Client: The target is an HPr family phosphocarrier protein from Brevibacillus: MRMKKRLSITLRRALEPERMRNIVAKANQFDSYILIEHQNVQINAKSRLSTFGFFGAKQGETIVISAAGADAEEALEDLRSFLASE

The starting nanobody, numbered sequentially like the target, is: QVQLVESGGGPVEAGGSLRLSCAASGRTSGILVMAWFRQAPGKEREFLSVLLWKYGIASIADSVKGRFTMSRDPAKITVYLQMNGLKPEDTAVYYCAALKRGFGDADQLRRNADDWGQGTQVTVSS

This is the structural model for those sequences.
Amino acid sequence: MRMKKRLSITLRRALEPERMRNIVAKANQFDSYILIEHQNVQINAKSRLSTFGFFGAKQGETIVISAAGADAEEALEDLRSFLASE
Amino acid sequence: QVQLVESGGGPVEAGGSLRLSCAASGRTSGILVMAWFRQAPGKEREFLSVLLWKYGIASIADSVKGRFTMSRDPAKITVYLQMNGLKPEDTAVYYCAALKRGFGDADQLRRNADDWGQGTQVTVSS
Repeated sequence: MRMKKRLSITLRRALEPERMRNIVAKANQFDSYILIEHQNVQINAKSRLSTFGFFGAKQGETIVISAAGADAEEALEDLRSFLASE
Repeated sequence: QVQLVESGGGPVEAGGSLRLSCAASGRTSGILVMAWFRQAPGKEREFLSVLLWKYGIASIADSVKGRFTMSRDPAKITVYLQMNGLKPEDTAVYYCAALKRGFGDADQLRRNADDWGQGTQVTVSS
């Protein structure tokens, strides 16, 4: 796979509605296609509808973020920093 | 299994309003979302809105944003679709769905829905 990057992140706190909204906003700053996966549910990180289907990921659970595109590395680092800080 | 019963449909003149209800009963614990879809004759089932049950927060499809709103009554385990400014193209059977599992988009929501109601007909005359 070219220009596809993946990160596995253990959540420090639950993905509540406001936090998911912020993830969508950050993802939309990039051109890359960005996916978040948890327990076999895969969402488009740029879609607010998708966040409704992902709601419920809890503190201590692992998610995987992947990005494909020219700015994929930047996108993943920005999202990793956001999820790690809060 | 969740039993879903839609009501509130019927004939209405263009520009009018209707409020649809969908009451859930049976094994309702664990419902993640409830959603509204519609299906017009000769068309595929169209996503309209979804409500995150725990928080009562809704997302509305762009095609009906500004005219339709979704809400809930947790005591009655019921969701509502308020439809304003109705047009003849809103004529369809309206379906309620409940889902206890995750989904990634409207297509997965439709495919993964655990339970559907039998639908209520809305007919908008010009």

Where do they meet?

Consultant: The site spans the target's helical Pro17, Arg48, Leu49, Ser50, Phe52 and Gly53, with neighbouring strands and loops. The nanobody's CDR2 covers target Phe52 and Pro17, its framework Phe47 meets Leu49, and its CDR3 lies against Leu49, Ser50, Phe52 and Gly53. These structures and binding effects, however believable, are computed, not measured.

Client: Taking this nanobody as the reference, is the Y55N, F103I variant predicted to bind more strongly?

Consultant: No, far more weakly. CDR2's Tyr55 rests on target Pro17, while CDR3's Phe103 contacts target Leu49, Phe52 and Gly53, with a backbone hydrogen bond to Gly53. Both rings go and no reliable pose emerges, but neither loss can be singled out.

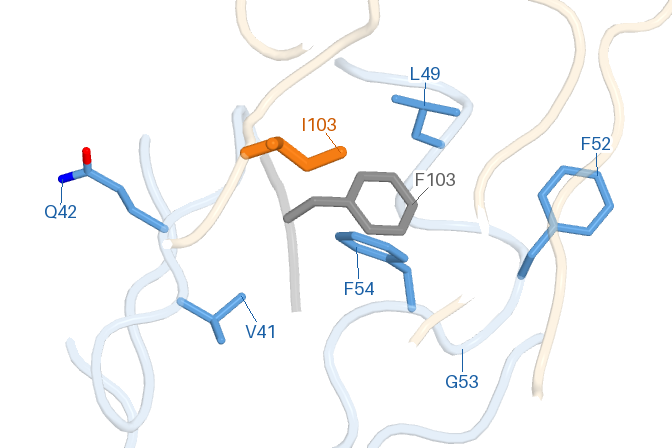
F103I near target Leu49, Phe52 and Gly53, with the old side chain gray, the new orange and target residues blue. The close-ups each come from a single predicted structure, whose polar contacts are dashed; only those that persist from model to model count as bonds in the text.

Client: Would L32K, V50P, A58Q and G102Y together change binding?

Consultant: Yes, predicted binding weakens, and the pose is uncertain. CDR2's Val50 sits against target Phe52, whereas CDR1's Leu32, CDR2's Ala58 and CDR3's Gly102 only graze the target. Proline may distort the strand at 50, though any of the four could be responsible.

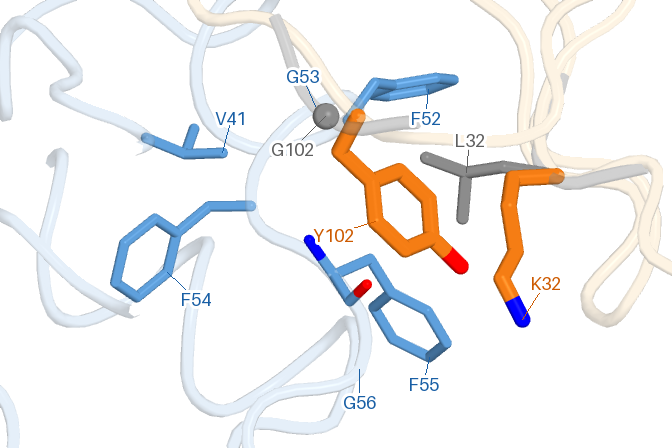
G102Y and L32K overlaid on the reference pose, near target Val41, Phe52 and Phe55.

Client: Are L32G, V50L, F103M and D105K likely to hurt the interaction?

Consultant: Yes, severely, in the prediction. Binder Val50 and Phe103 both contact target Phe52, so that hydrophobic fit may suffer. CDR3's Asp105, which skims target Leu49, also reverses charge. No dependable pose remains to separate these effects.

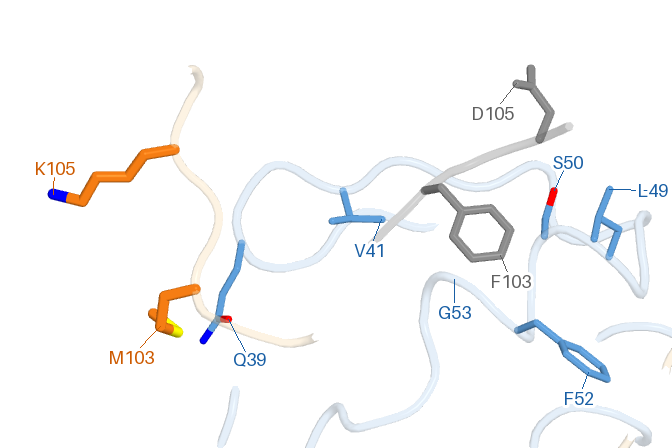
F103M and D105K overlaid on the reference pose, near target Leu49, Ser50 and Phe52.

Client: Is the G102L variant a stronger or weaker binder?

Consultant: Weaker, as modelled. Binder Gly102 brushes target Val41 and Gly53. Leucine adds branched bulk that may not suit the spot, although the pose is too uncertain to show why.

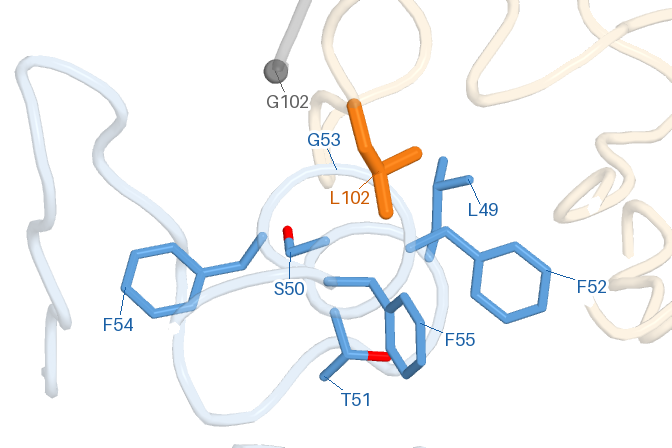
G102L overlaid on the reference pose, near target Gly53 and Phe54.

Client: Is L52I harmful or helpful to the complex?

Consultant: Predicted to be harmful, with no settled pose. CDR2's Leu52 lies against target Phe52 and Phe55. Isoleucine is equally large but branches nearer the backbone, suggesting that shape matters here as well as hydrophobicity.

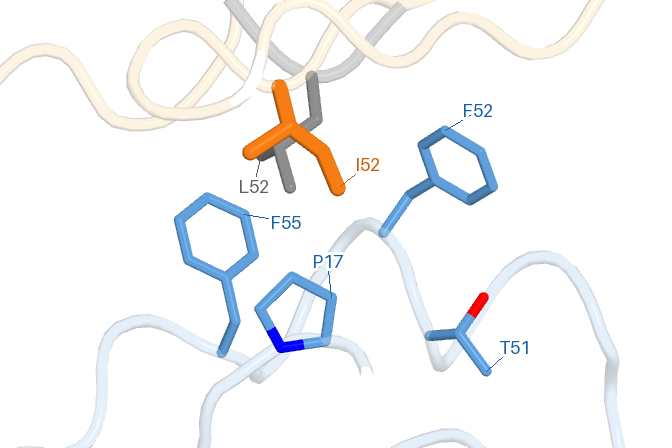
L52I beside target Phe52 and Phe55.

Client: Does the L32Y, L51F, L52W, G104M variant bind more strongly than the reference?

Consultant: No, it is expected to be weaker. Three binder leucines near target Phe52, including the peripheral Leu51 of CDR2, become larger aromatics. CDR3's Gly104, whose backbone hydrogen-bonds to target Ser50, gains a side chain. Crowding is conceivable, but no trustworthy pose confirms it.

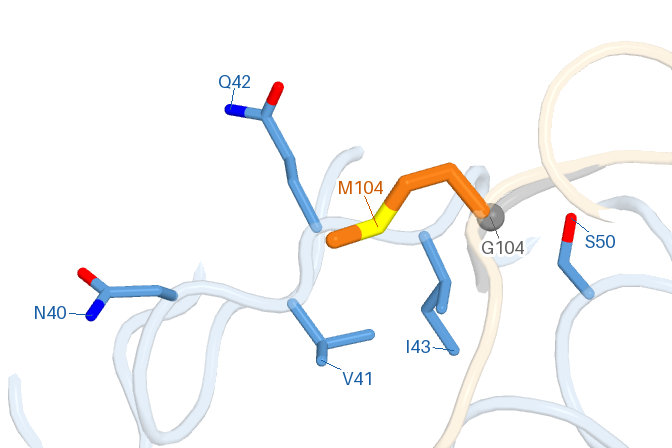
G104M overlaid on the reference pose, near target Gln42, Ile43 and Ser50.

Client: Would F103R make any difference?

Consultant: Yes, modelled binding is weaker and the placement unclear. Arginine brings a charge where the binder's ring meets target Leu49 and Phe52, probably a poor match for those nonpolar neighbours.

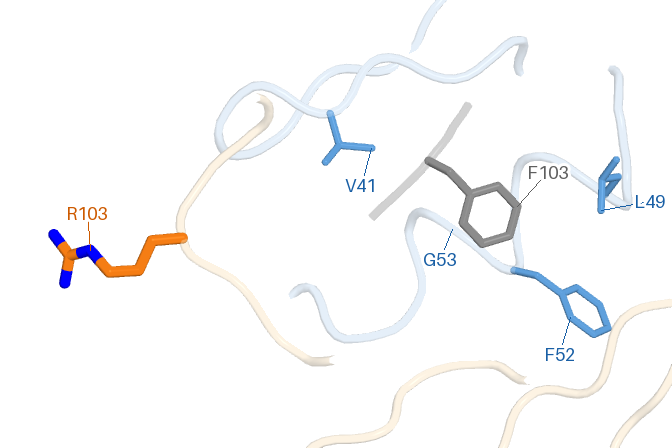
F103R overlaid on the reference pose, near target Leu49, Phe52 and Gly53.

Client: Is F103H likely to hurt?

Consultant: Yes, it is predicted to, again without a firm pose. Histidine keeps a ring but is smaller and more polar. The same target patch seems to prefer phenylalanine's broad, nonpolar face.

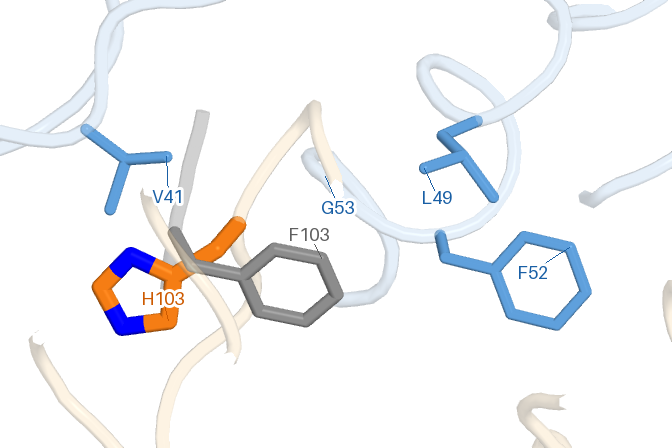
F103H beside target Leu49, Phe52 and Gly53.

Client: Does G102R give a stronger or weaker binder?

Consultant: Stronger, by prediction, and it becomes the reference. Where glycine hardly reaches, binder Arg102 packs against target Val41 and Gly53 and hydrogen-bonds to His38 and to the backbones of His38 and Phe54. Its length and polar tip plausibly supply what leucine cannot.

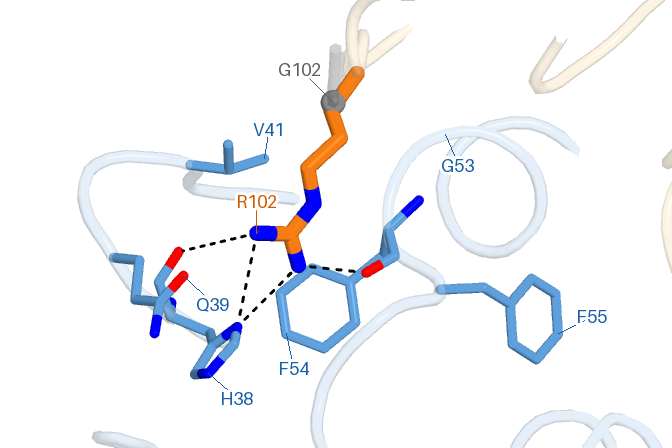
G102R among target His38, Val41, Gly53 and Phe54.

Client: Are L51F, L52F, Y55I and R102Y together harmful or helpful?

Consultant: Very harmful, in the prediction, with no convincing pose. The binder gives up arginine's hydrogen-bonding tip and the Tyr55 ring against target Glu16 and Pro17, while adding bulk near target Phe52. Any of these could contribute.

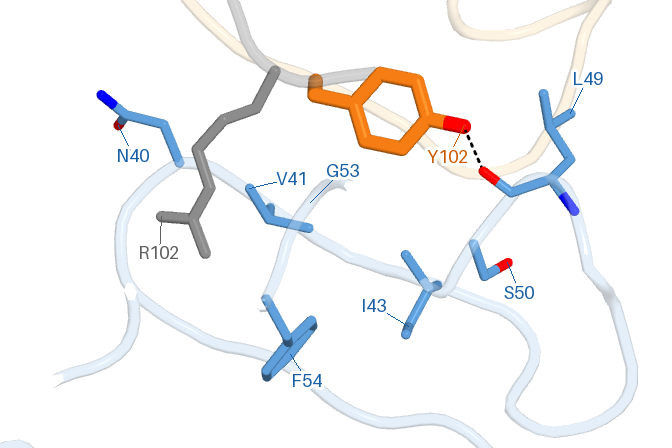
R102Y near target Val41, Gly53 and Phe54.

Client: Is the V50I variant a stronger binder?

Consultant: Yes, it is predicted to be, and it is the new reference. Binder Ile50 keeps valine's contact with target Phe52 and also reaches Leu49, while binder Val33 now meets Phe52. The extra carbon probably fills out this hydrophobic contact.

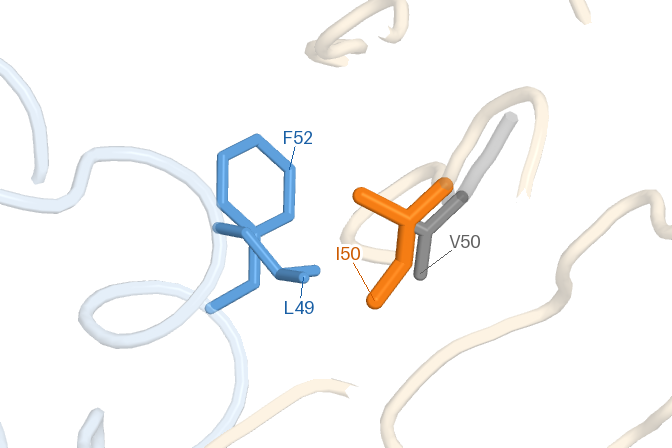
V50I beside target Leu49 and Phe52.

Client: Would L32M with L52P alter binding?

Consultant: Yes, computed binding is much weaker, and the pose is unresolved. Binder Leu32 makes only glancing contact, but Leu52 sits against target Phe52 and Phe55. Proline's shorter reach and constrained backbone make it the likelier cause, though that is not isolated.

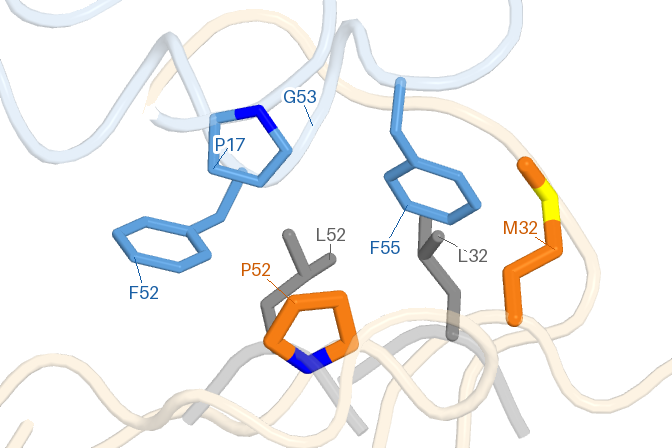
L52P and L32M near target Phe52, Gly53 and Phe55.

Client: Are I57V and S59D, both in CDR2, likely to hurt?

Consultant: No, they are expected to help, and both carry forward. Binder Val57 retains isoleucine's contacts with target Pro17 and Phe52. Asp59 keeps serine's contact with Phe52 and adds a salt bridge to target Arg48. That pairing may explain the gain, although the substitutions come together. Binder Leu32 also settles against target Gly53, while binder Lys65 comes near the like-charged Arg48.

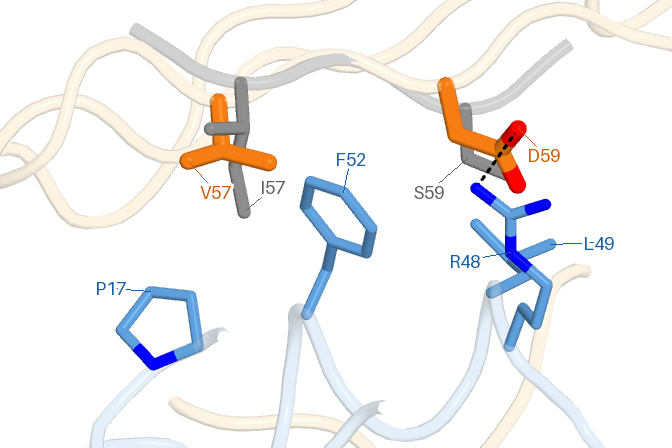
I57V and S59D near target Pro17, Arg48 and Phe52.

Client: Is the G104F variant stronger or weaker?

Consultant: Far weaker, as predicted. Binder Phe104 keeps the backbone hydrogen bond to target Ser50 and adds packing against target Leu35, Gln42, Ile43 and Asn44. These contacts look favorable and do not explain the drop.

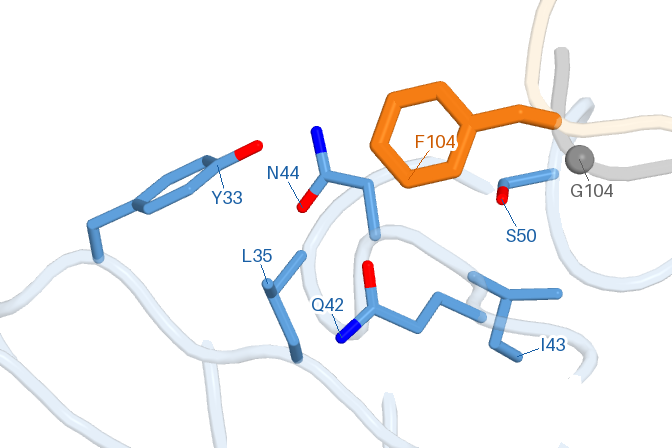
G104F beside target Leu35, Gln42, Ile43 and Asn44.

Client: Is reverting with R102G harmful or helpful?

Consultant: Strongly harmful, as modelled. The binder loses its hydrogen bonds to target His38 and the Phe54 backbone, and glycine scarcely reaches Val41. Arginine appears to anchor CDR3 in this reference.

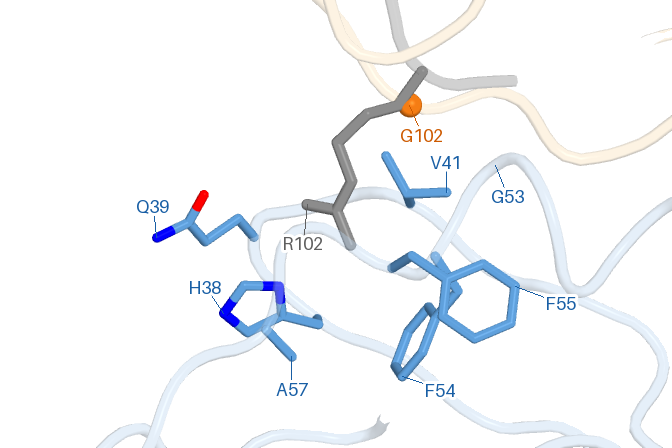
R102G near target His38, Val41 and Phe54.

Client: Does Y55R make a stronger binder?

Consultant: No, a much weaker one is predicted. Binder Tyr55 lies on target Pro17, whereas arginine finds no lasting partner. Binder Ile60 gains a backbone hydrogen bond to target Arg48, but Leu32 loses target Gly53 and Arg102 loses the target Phe54 backbone. The ring against proline may steady the wider interface.

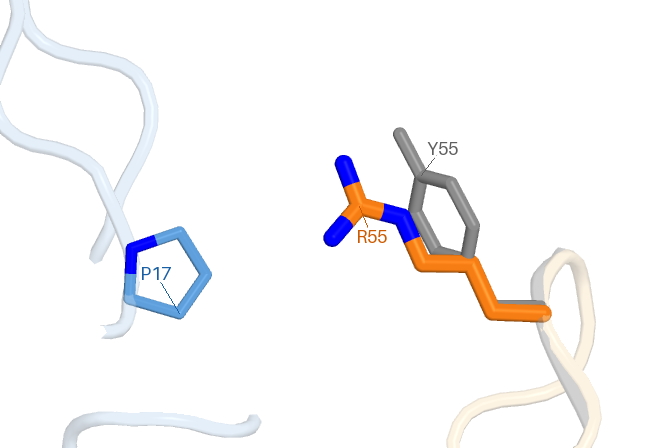
Y55R near target Pro17, with the reference overlaid on the variant's pose.

Client: Would I50V, D59F, R102G and G104F together change binding?

Consultant: Yes, predicted binding is stronger, and all four are kept. Binder Phe59 trades the salt bridge for packing against target Arg48 and Leu49, still touching Phe52, while Val50 withdraws from Leu49. Phe104 covers target Leu35, Gln42, Ile43 and Asn44, and Gly102 gives up arginine's hydrogen bonds. Elsewhere, binder Ala58 gains a backbone hydrogen bond to target Arg48, and Leu32 takes over from Leu52 against target Phe55.

R102G and G104F each lower predicted binding sharply on their own, so context matters. Perhaps CDR3 accommodates only one of the two large side chains, or Phe59 compensates, but no variant separates these possibilities.

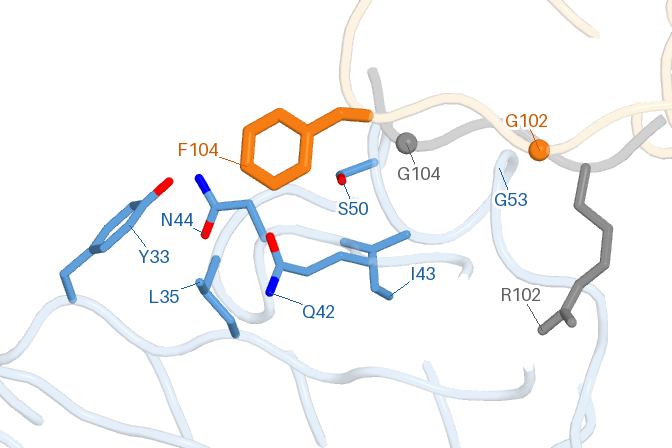
G104F and R102G near target Leu35, Ile43, Asn44 and Gly53.

Client: Which design is best overall?

Consultant: That variant, which differs from the start by I57V, S59F and G104F. It has a confidently modelled interface and is predicted to bind far better than the starting nanobody: QVQLVESGGGPVEAGGSLRLSCAASGRTSGILVMAWFRQAPGKEREFLSVLLWKYGVAFIADSVKGRFTMSRDPAKITVYLQMNGLKPEDTAVYYCAALKRGFFDADQLRRNADDWGQGTQVTVSS

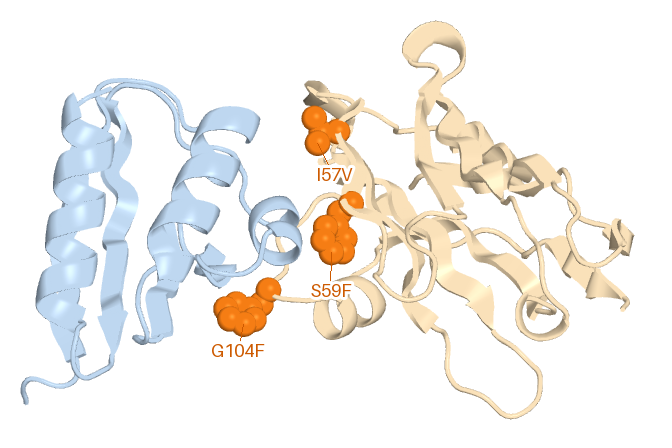
The final complex, with the target pale blue, the binder pale orange and side chains differing from the start as orange spheres.

Client: What does this target want from a binder?

Consultant: The predictions favor hydrophobic cover around target Leu49 and Phe52, supplied by binder Phe47, Val50, Leu52, Phe59 and Phe103. They favor Tyr55 and a branched residue at 57 against target Pro17. Position 50 takes valine or isoleucine, and 59 can meet target Arg48 with either aspartate's charge or phenylalanine's ring, depending on its companions. Backbone hydrogen bonds from binder 58 and 104 to target Arg48 and Ser50 complete the fit.

In CDR3, they favor either Arg102 reaching target His38 with Gly104, or Phe104 on the target's strands with Gly102, the latter improving predicted binding only alongside Val50 and Phe59. They disfavor histidine or arginine at 103, isoleucine at 52, arginine at 55, leucine at 102, and adding Phe104 alone while Arg102 remains.